Sequence changes in a nanobody against a NIPSNAP domain-containing protein

The target is a NIPSNAP domain-containing protein: MSQYQLRVYTLRSPEALVAYENIWSQHIPGMAKHRITTHGVWTVPAAPGSEEPQLYALVSYRDADDVQERLEAYLSSPEFRADMEGFDISQIVGVAESVLTPTADSPLR

The starting nanobody, numbered sequentially along its chain: QLQLVESGGGLVQAGGSMRLSCAASRNVFFYTMGWHRQAPGKQRELVAKINAARTNYADSVKGRFTISRDNTKNTVYLQMNSLKVEDTAVYYCAAGLTGSTFDYWGQGTQVTVSS

The two are predicted to dock like this:
């Protein structure tokens, strides 16, 4: 079974969301080099009365890997640095993470 | 491996102010960063944490302490105002990447508040 992580990023504006979506398209192959598999990336528009839309990303790690070690290796990598070049990081206003364990019959295991 | 080094502690009179710094060995923007403290004979407690732009504080320090960061310096700060004798403790910087846990810890810096 793989170890799953749901990552939720809250962006300051719809424009920031579009920029970050493009960043995430570059992250997918970069994370794969670090044995982090991307299963999906979704956007959620800001709720009525809010200006802060969200990006959701579901990733997984191999069962034998240490999640924190793999993620730290990627965040410290030249690939990550190159992906983030030119992006104003202050446009990310929140980052949430949930570690998910597949149930026995989960289609993602 | 991420290294965290605290500085800025020392002796201060009650009612005074002090700023603690936590220097990280690499960019920590995507980490949840926190300050914890441990007074003699007591359990370590979370004082403040910051995740991107969102901050949270223990009730005992709300309105007196402010956590902040400077991403260009890989540094997290704890501004402590209106200090009380009961704030005397070793203060630890901590960082985590998964869920609500803190997995990297500094060595701590002593804060002593005299009456």
């Amino acid at each position: 079974m793989s170890q799953y992580q749901l990552r939720v990023y809250t962006l300051r504006s719809p424009e920031a969301l579009v920029a970050y979506e493009n960043i995430w398209s570059q992250h997918i192959p970069g994370m794969a080099k670090h044995r982090i598999t991307t299963h999906g990336v979704w956007t959620v528009p800001a709720a009525p009365g809010s200006e802060e839309p969200q990006l959701y990303a579901l990733v997984s790690y191999r069962d034998a890997d240490d999640v924190q070690e793999r993620l730290e290796a990627y965040l410290s990598s030249p690939e990550f640095r190159a992906d983030m070049e030119g992006f104003d990081i202050s446009q990310i206003v929140g980052v949430a993470e949930s570690v998910l364990t597949p149930t026995a019959d989960s289609p993602l295991r | 491996q991420l290294q965290l080094v605290e500085s800025g502690g020392g002796l201060v009179q009650a009612g005074g102010s002090m700023r603690l710094s936590c220097a990280a060995s690499r960019n920590v923007f995507f980490y949840t960063m926190g300050w914890h403290r441990q007074a003699p004979g007591k359990q370590r407690e979370l004082v403040a944490k910051i995740n991107a732009a969102r901050t949270n504080y223990a009730d005992s320090v709300k309105g007196r302490f402010t956590i902040s960061r400077d991403n260009t310096k890989n540094t997290v700060y704890l501004q402590m105002n209106s200090l009380k004798v009961e704030d005397t403790a070793v203060y630890y910087c901590a960082a985590g990447l998964t869920g609500s846990t803190f997995d990297y810890w500094g060595q701590g810096t002593q804060v002593t508040v005299s009456s």

Every structure and outcome here is a computed prediction, and no binding has been measured.

1. The mutant p.Ala52Asn/p.Ala53Val ranks far lower than the starting design, which remains the reference (the best design so far). Both CDR2 alanines lie against the target strand at Val93, and Ala53 hydrogen-bonds to it backbone to backbone. The mutant has no reliable placement, so crowding by the larger side chains is only a guess.

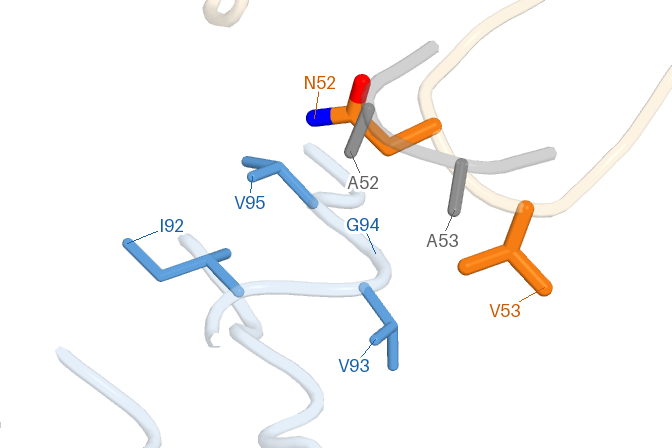
The p.Ala52Asn/p.Ala53Val sites by target Ile92 to Val95, with old side chains gray, new ones orange and target residues blue. In every panel, a dashed line is a polar contact in that particular model; the discussion ignores those that don't recur across predictions.

2. With p.Phe29Leu/p.Asn51His, predicted affinity is much lower. In the reference, CDR1 Phe29 rests against target Ile89 and Ile92, while CDR2 Asn51 hydrogen-bonds to the target's Val95 backbone. Leucine offers less hydrophobic surface and histidine has different bonding geometry, but without a trustworthy pose neither can be singled out.

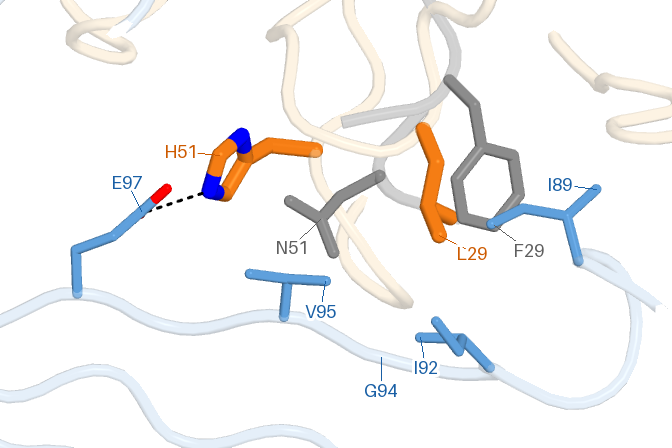
The p.Phe29Leu/p.Asn51His sites with target Ile89, Ile92 and Val95.

3. The predicted effect of p.Arg26Gln/p.Ala53Val is strongly negative. CDR1 Arg26 forms a salt bridge with Glu72 and a hydrogen bond with Ser76, both on a target helix. Glutamine removes the charge, and valine adds a branch beside target Val93. Either might matter, as this complex cannot be modelled with confidence.

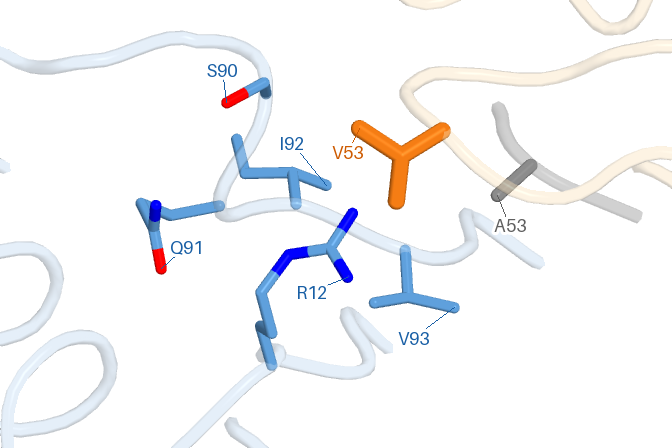
The p.Ala53Val change near target Ser90 to Val93.

4. The p.Arg26Lys mutant ranks about level with the reference and is not kept. Lysine preserves the salt bridge to target Glu72 but gives up arginine's packing there and its bond to Ser76, suggesting that those extras count for little.

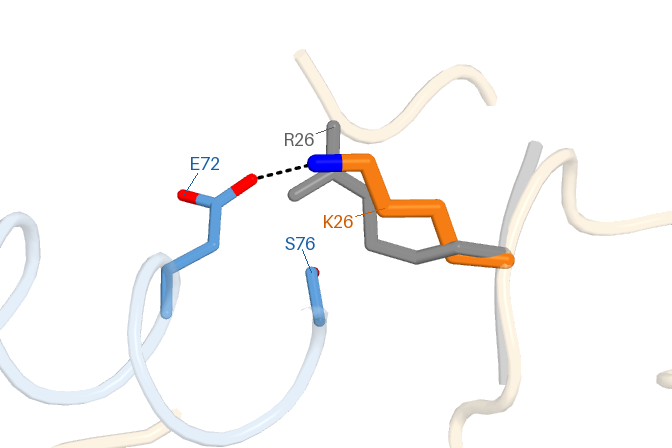
The p.Arg26Lys change beside target Glu72 and Ser76.

5. A nanobody carrying p.Tyr31Asn/p.Gly99Lys is predicted to bind much more weakly. CDR1 Tyr31 only grazes target Glu72, as CDR3 Gly99 does target Glu97. A lysine near a glutamate looks attractive, yet no convincing pose emerges, and the faint original contacts do not explain why.

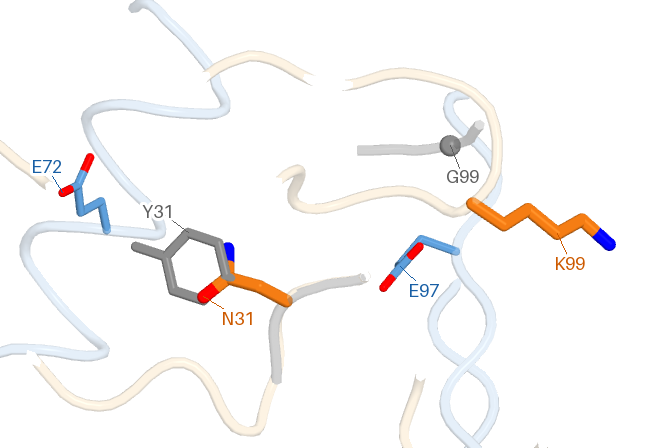
The p.Tyr31Asn/p.Gly99Lys mutant laid onto the reference pose, with target Glu72 and Glu97.

6. The p.Gly99Ser mutant ranks higher and becomes the reference. Serine, like glycine, hardly reaches target Glu97. Elsewhere, binder Tyr31 gains a hydrogen bond to target Glu72, and both it and binder Tyr104 settle against that glutamate, while binder Leu2 loses its backbone bond to it. The benefit may be indirect, perhaps through a less flexible CDR3.

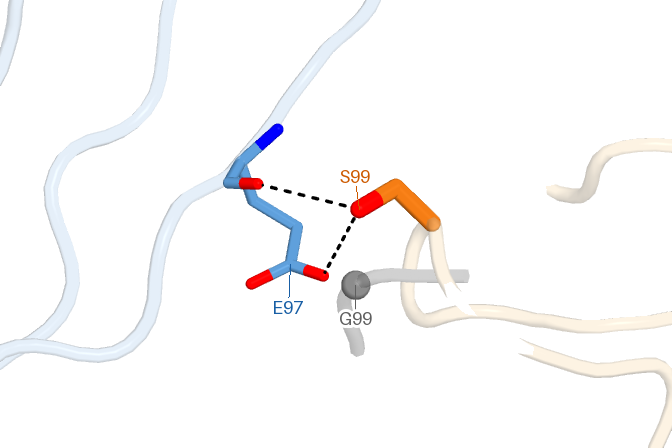
The p.Gly99Ser change next to target Glu97.

7. Predicted affinity is lower for p.Ala52Tyr. Alanine touches target Ile92, Val93 and Gly94, whereas tyrosine trades Val93 for Val95. CDR3 gains contact with target Gln68, but binder Arg26, Phe29 and Phe30 lose their respective contacts with target Ser76, Ile92 and Tyr9. The ring seems to be accommodated at CDR1's expense.

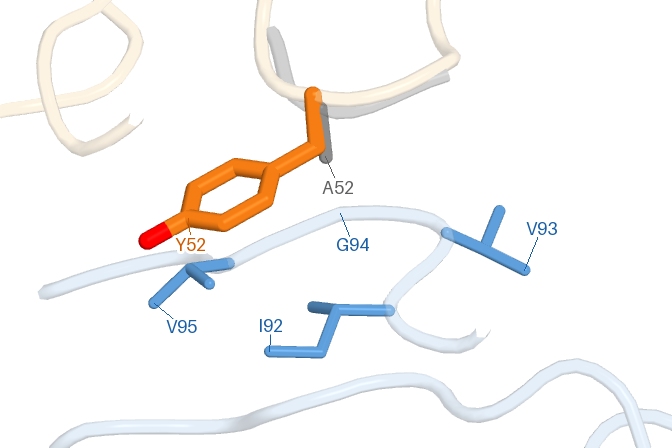
The p.Ala52Tyr change along target Ile92 to Val95.

8. The pair p.Tyr31Pro/p.Ala52Tyr has a positive predicted effect, and both changes join Ser99 in the reference. The pose shifts: Pro31 meets target Leu75 in place of the old bond to Glu72, and Tyr52 spans target Ile89, Ile92, Gly94 and Val95. The CDR1 losses of mutant 7 recur, but binder Val28 now leans on target Leu75 and Ser76, and binder Phe29 makes a backbone hydrogen bond with that leucine. Proline, the only difference from mutant 7, plausibly reshapes CDR1 to suit the helix, though it is untested without Tyr52.

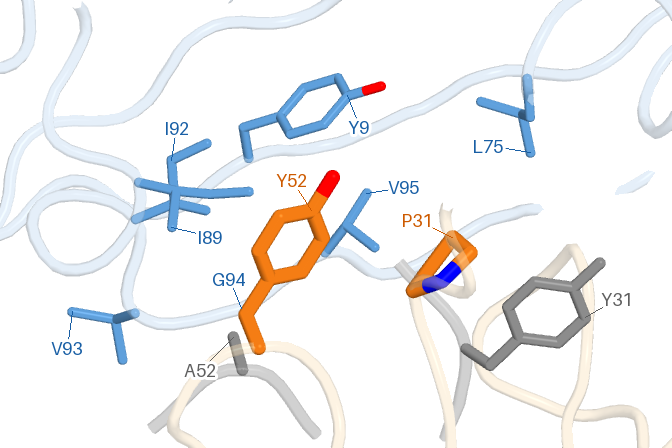
The p.Tyr31Pro/p.Ala52Tyr sites with target Tyr9, Leu75, Ile89 and Ile92 to Val95.

9. With p.Asn51Leu/p.Asp103Ser, predicted affinity is essentially unchanged, so the reference stays. Leucine replaces the hydrogen bond to target Val95 with nonpolar contact, while CDR3 position 103 switches from touching target Gln68 to hydrogen-bonding with it. Binder Ala53 loses its backbone bond to target Val93 but reaches Ser90, and binder Tyr52 loses some packing. Gains and losses may cancel.

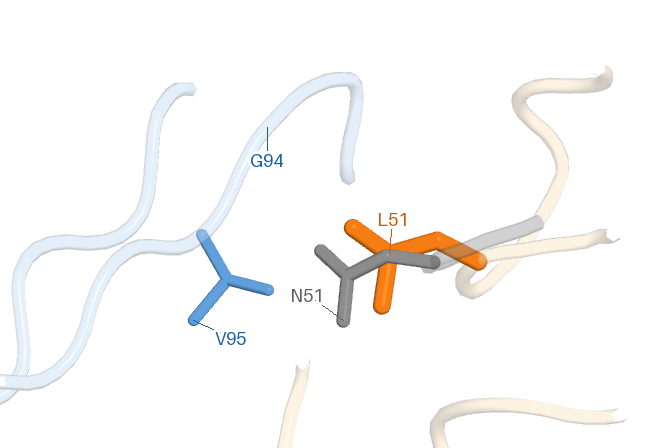
The p.Asn51Leu change beside target Gly94 and Val95.

10. The p.Tyr52Gly/p.Asp103Thr mutant ranks far lower. Glycine merely skims target Ile92 and Val93, where tyrosine covers a broad hydrophobic patch, and threonine scarcely reaches target Gln68. Binder Val28 also leaves target Leu75. Losing the ring is a plausible cause, although the two changes are not separated.

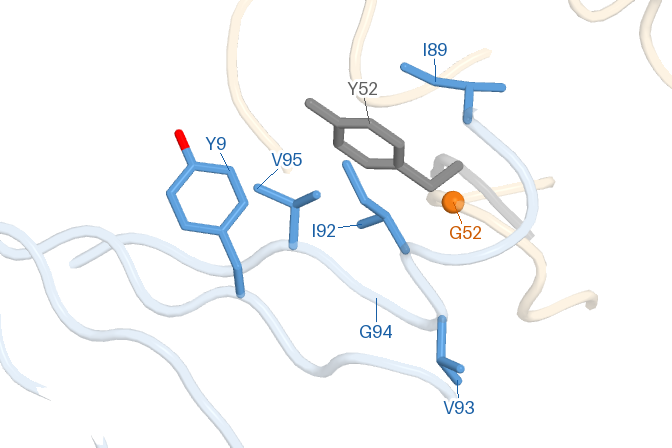
The p.Tyr52Gly change among target Tyr9, Ile89 and Ile92 to Val95.

11. For p.Phe29Leu/p.Tyr52Trp, the predicted effect is strongly negative. Leu29 still touches target Phe80 and Ile89 but lacks the backbone bond to Leu75, and Trp52 meets the same target residues as tyrosine. Such similar contacts hardly explain so large a drop; exact shape may matter at either site.

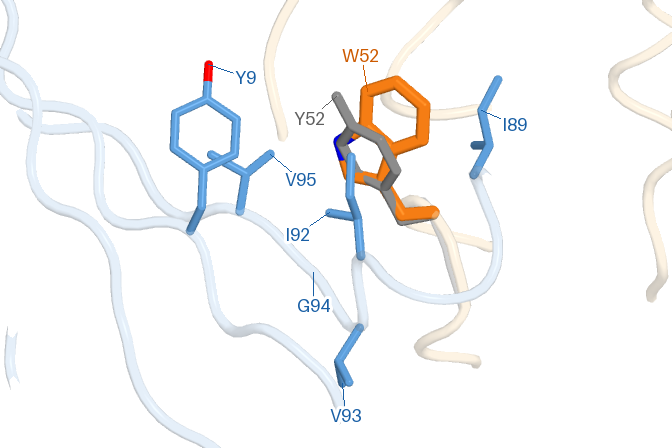
The p.Tyr52Trp change with target Tyr9, Ile89 and Ile92 to Val95.

12. The p.Tyr104Gln mutant is predicted to bind more weakly. This CDR3 tyrosine hydrogen-bonds to target Glu72, whereas glutamine finds no lasting partner, and binder Val28 slips off target Leu75. Glutamine can donate hydrogen bonds too, but probably lacks the reach and rigidity needed here.

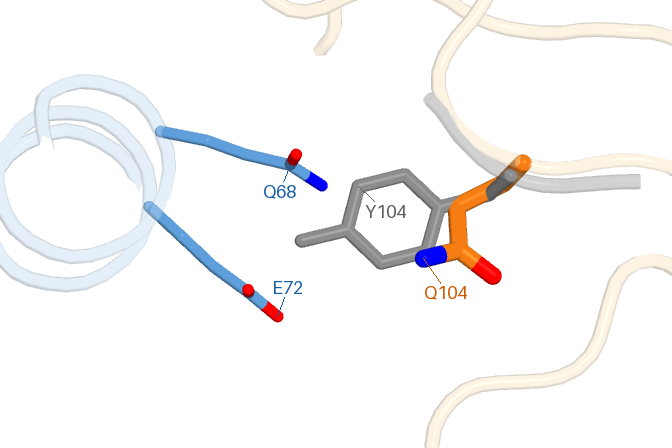
The p.Tyr104Gln change near target Gln68 and Glu72.

13. Predicted affinity is higher with p.Arg26Lys/p.Ser99Gly, which becomes the reference. Lys26 retains the salt bridge to target Glu72. The restored Gly99 keeps a backbone bond to target Glu97, giving up serine's additional bond there and its contact with Val95. Meanwhile binder Asn51 closes on target Gly94, and binder Tyr52 on target Tyr9. Neither change is isolated in this background, but earlier lysine is neutral and serine beats glycine, so their value seems to depend on the pose.

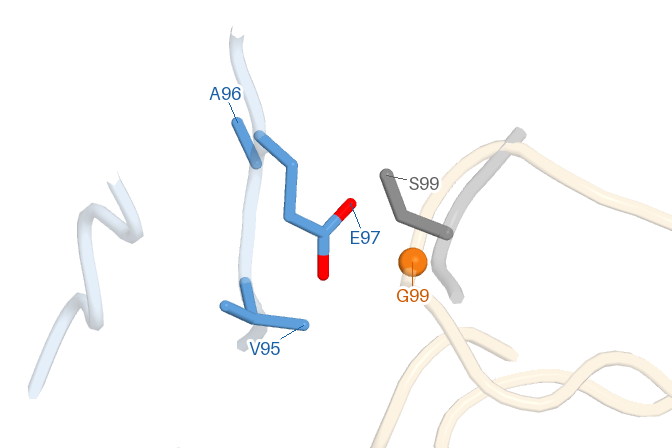
The p.Ser99Gly change alongside target Val95, Ala96 and Glu97.

14. The single change p.Asn51Ser ranks lower. Asparagine lies against target Gly94 and bonds to the Val95 backbone, while serine only brushes the strand, presumably being too short. Binder Tyr52 and Thr98 also lose contact with target Tyr9 and Glu97, respectively.

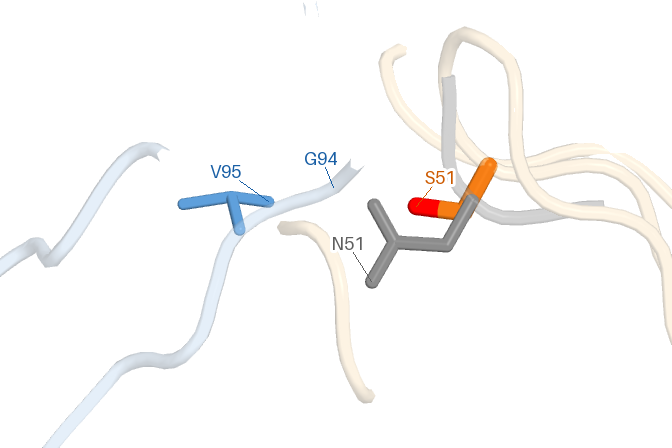
The p.Asn51Ser change by target Gly94 and Val95.

15. Much weaker binding is predicted for p.Asn51Phe/p.Ser100Lys. Phenylalanine touches target Val95 but cannot supply asparagine's hydrogen bond, and CDR3 position 100 stays at the fringe of target Glu97. Binder Lys26 loses its salt bridge, and binder Tyr52 parts from target Tyr9 and Gly94. The bulky ring may displace its neighbours, though the new lysine could contribute.

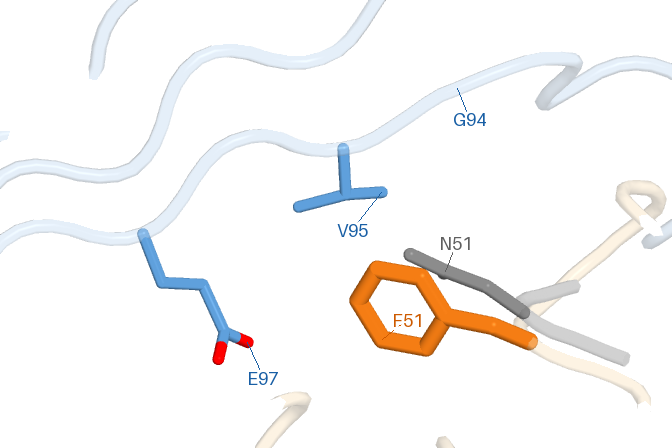
The p.Asn51Phe change with target Gly94, Val95 and Glu97.

16. The p.Asn27Gln/p.Asp103Arg mutant ranks far lower. CDR1 position 27 remains marginal to target Leu75, Ser76 and Arg81. Arg103 keeps contact with target Gln68 and adds a salt bridge to Asp66, but binder Asn51 and Tyr52 lose the contacts gained in mutant 13. A new charge pair apparently need not improve the overall fit.

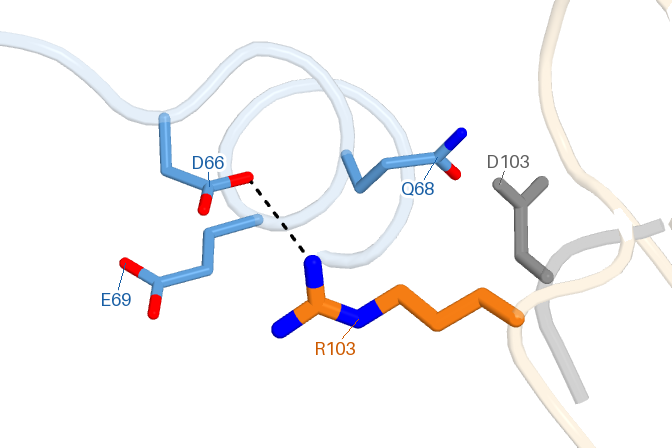
The p.Asp103Arg change near target Asp66, Gln68 and Glu69.

17. The predicted effect of p.Phe29Tyr/p.Asn51Val is negative. Tyr29 reproduces phenylalanine's contacts with target Leu75, Phe80 and Ile89. Val51 loses the bond to target Val95, and binder Ala53 and Arg54 lose their backbone pairing with target Val93, with Ala53 switching to Ile92. This hints at valine disturbing the strand pairing, without clearing tyrosine.

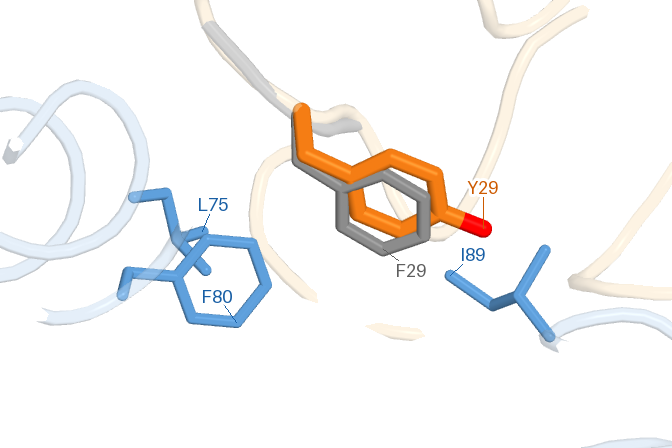
The p.Phe29Tyr change among target Leu75, Phe80 and Ile89.

The best design overall is mutant 13, which has a confidently predicted interface and ranks far higher than the start. Its net changes are p.Arg26Lys/p.Tyr31Pro/p.Ala52Tyr: QLQLVESGGGLVQAGGSMRLSCAASKNVFFPTMGWHRQAPGKQRELVAKINYARTNYADSVKGRFTISRDNTKNTVYLQMNSLKVEDTAVYYCAAGLTGSTFDYWGQGTQVTVSS

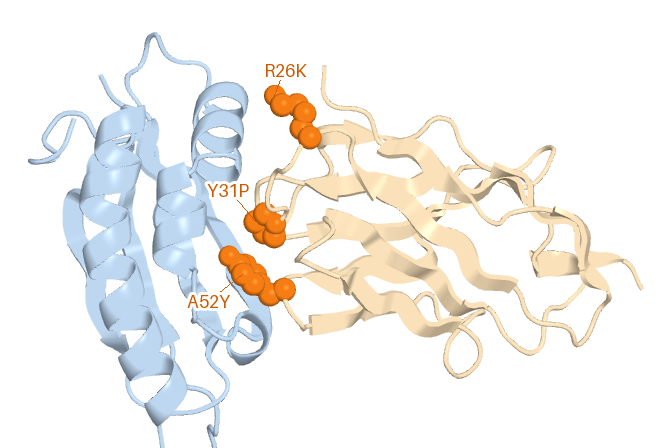
The final complex, with the target pale blue, the binder pale orange and side chains that differ from the start as orange spheres.

The predictions favor a binder that holds both the target's strand from Val93 to Glu97 and its helix from Gln68 to Ser76. On the strand, binder Ala53 and Arg54 pair backbones with target Val93, and a small residue at 99 bonds to target Glu97. Position 51 suits asparagine, with leucine tolerated in one double mutant. Binder Tyr52 covers the hydrophobic patch around target Ile89 and Ile92, but is favored only alongside Pro31.

On the helix, the favored pattern is a positive side chain at binder position 26 and tyrosine at 104, both facing target Glu72. Hydrophobic binder residues Val28, Phe29 and Leu97 gather around target Leu75, and binder Asp103 sits against target Gln68.

The predictions argue against Ser51 and Gln104 in the binder. They also disfavor, though only as parts of double mutants, Val53, Leu29, phenylalanine, histidine or valine at 51, asparagine, glycine or tryptophan at 52, and new positive charges at 99, 100 or 103, even with acidic target residues nearby.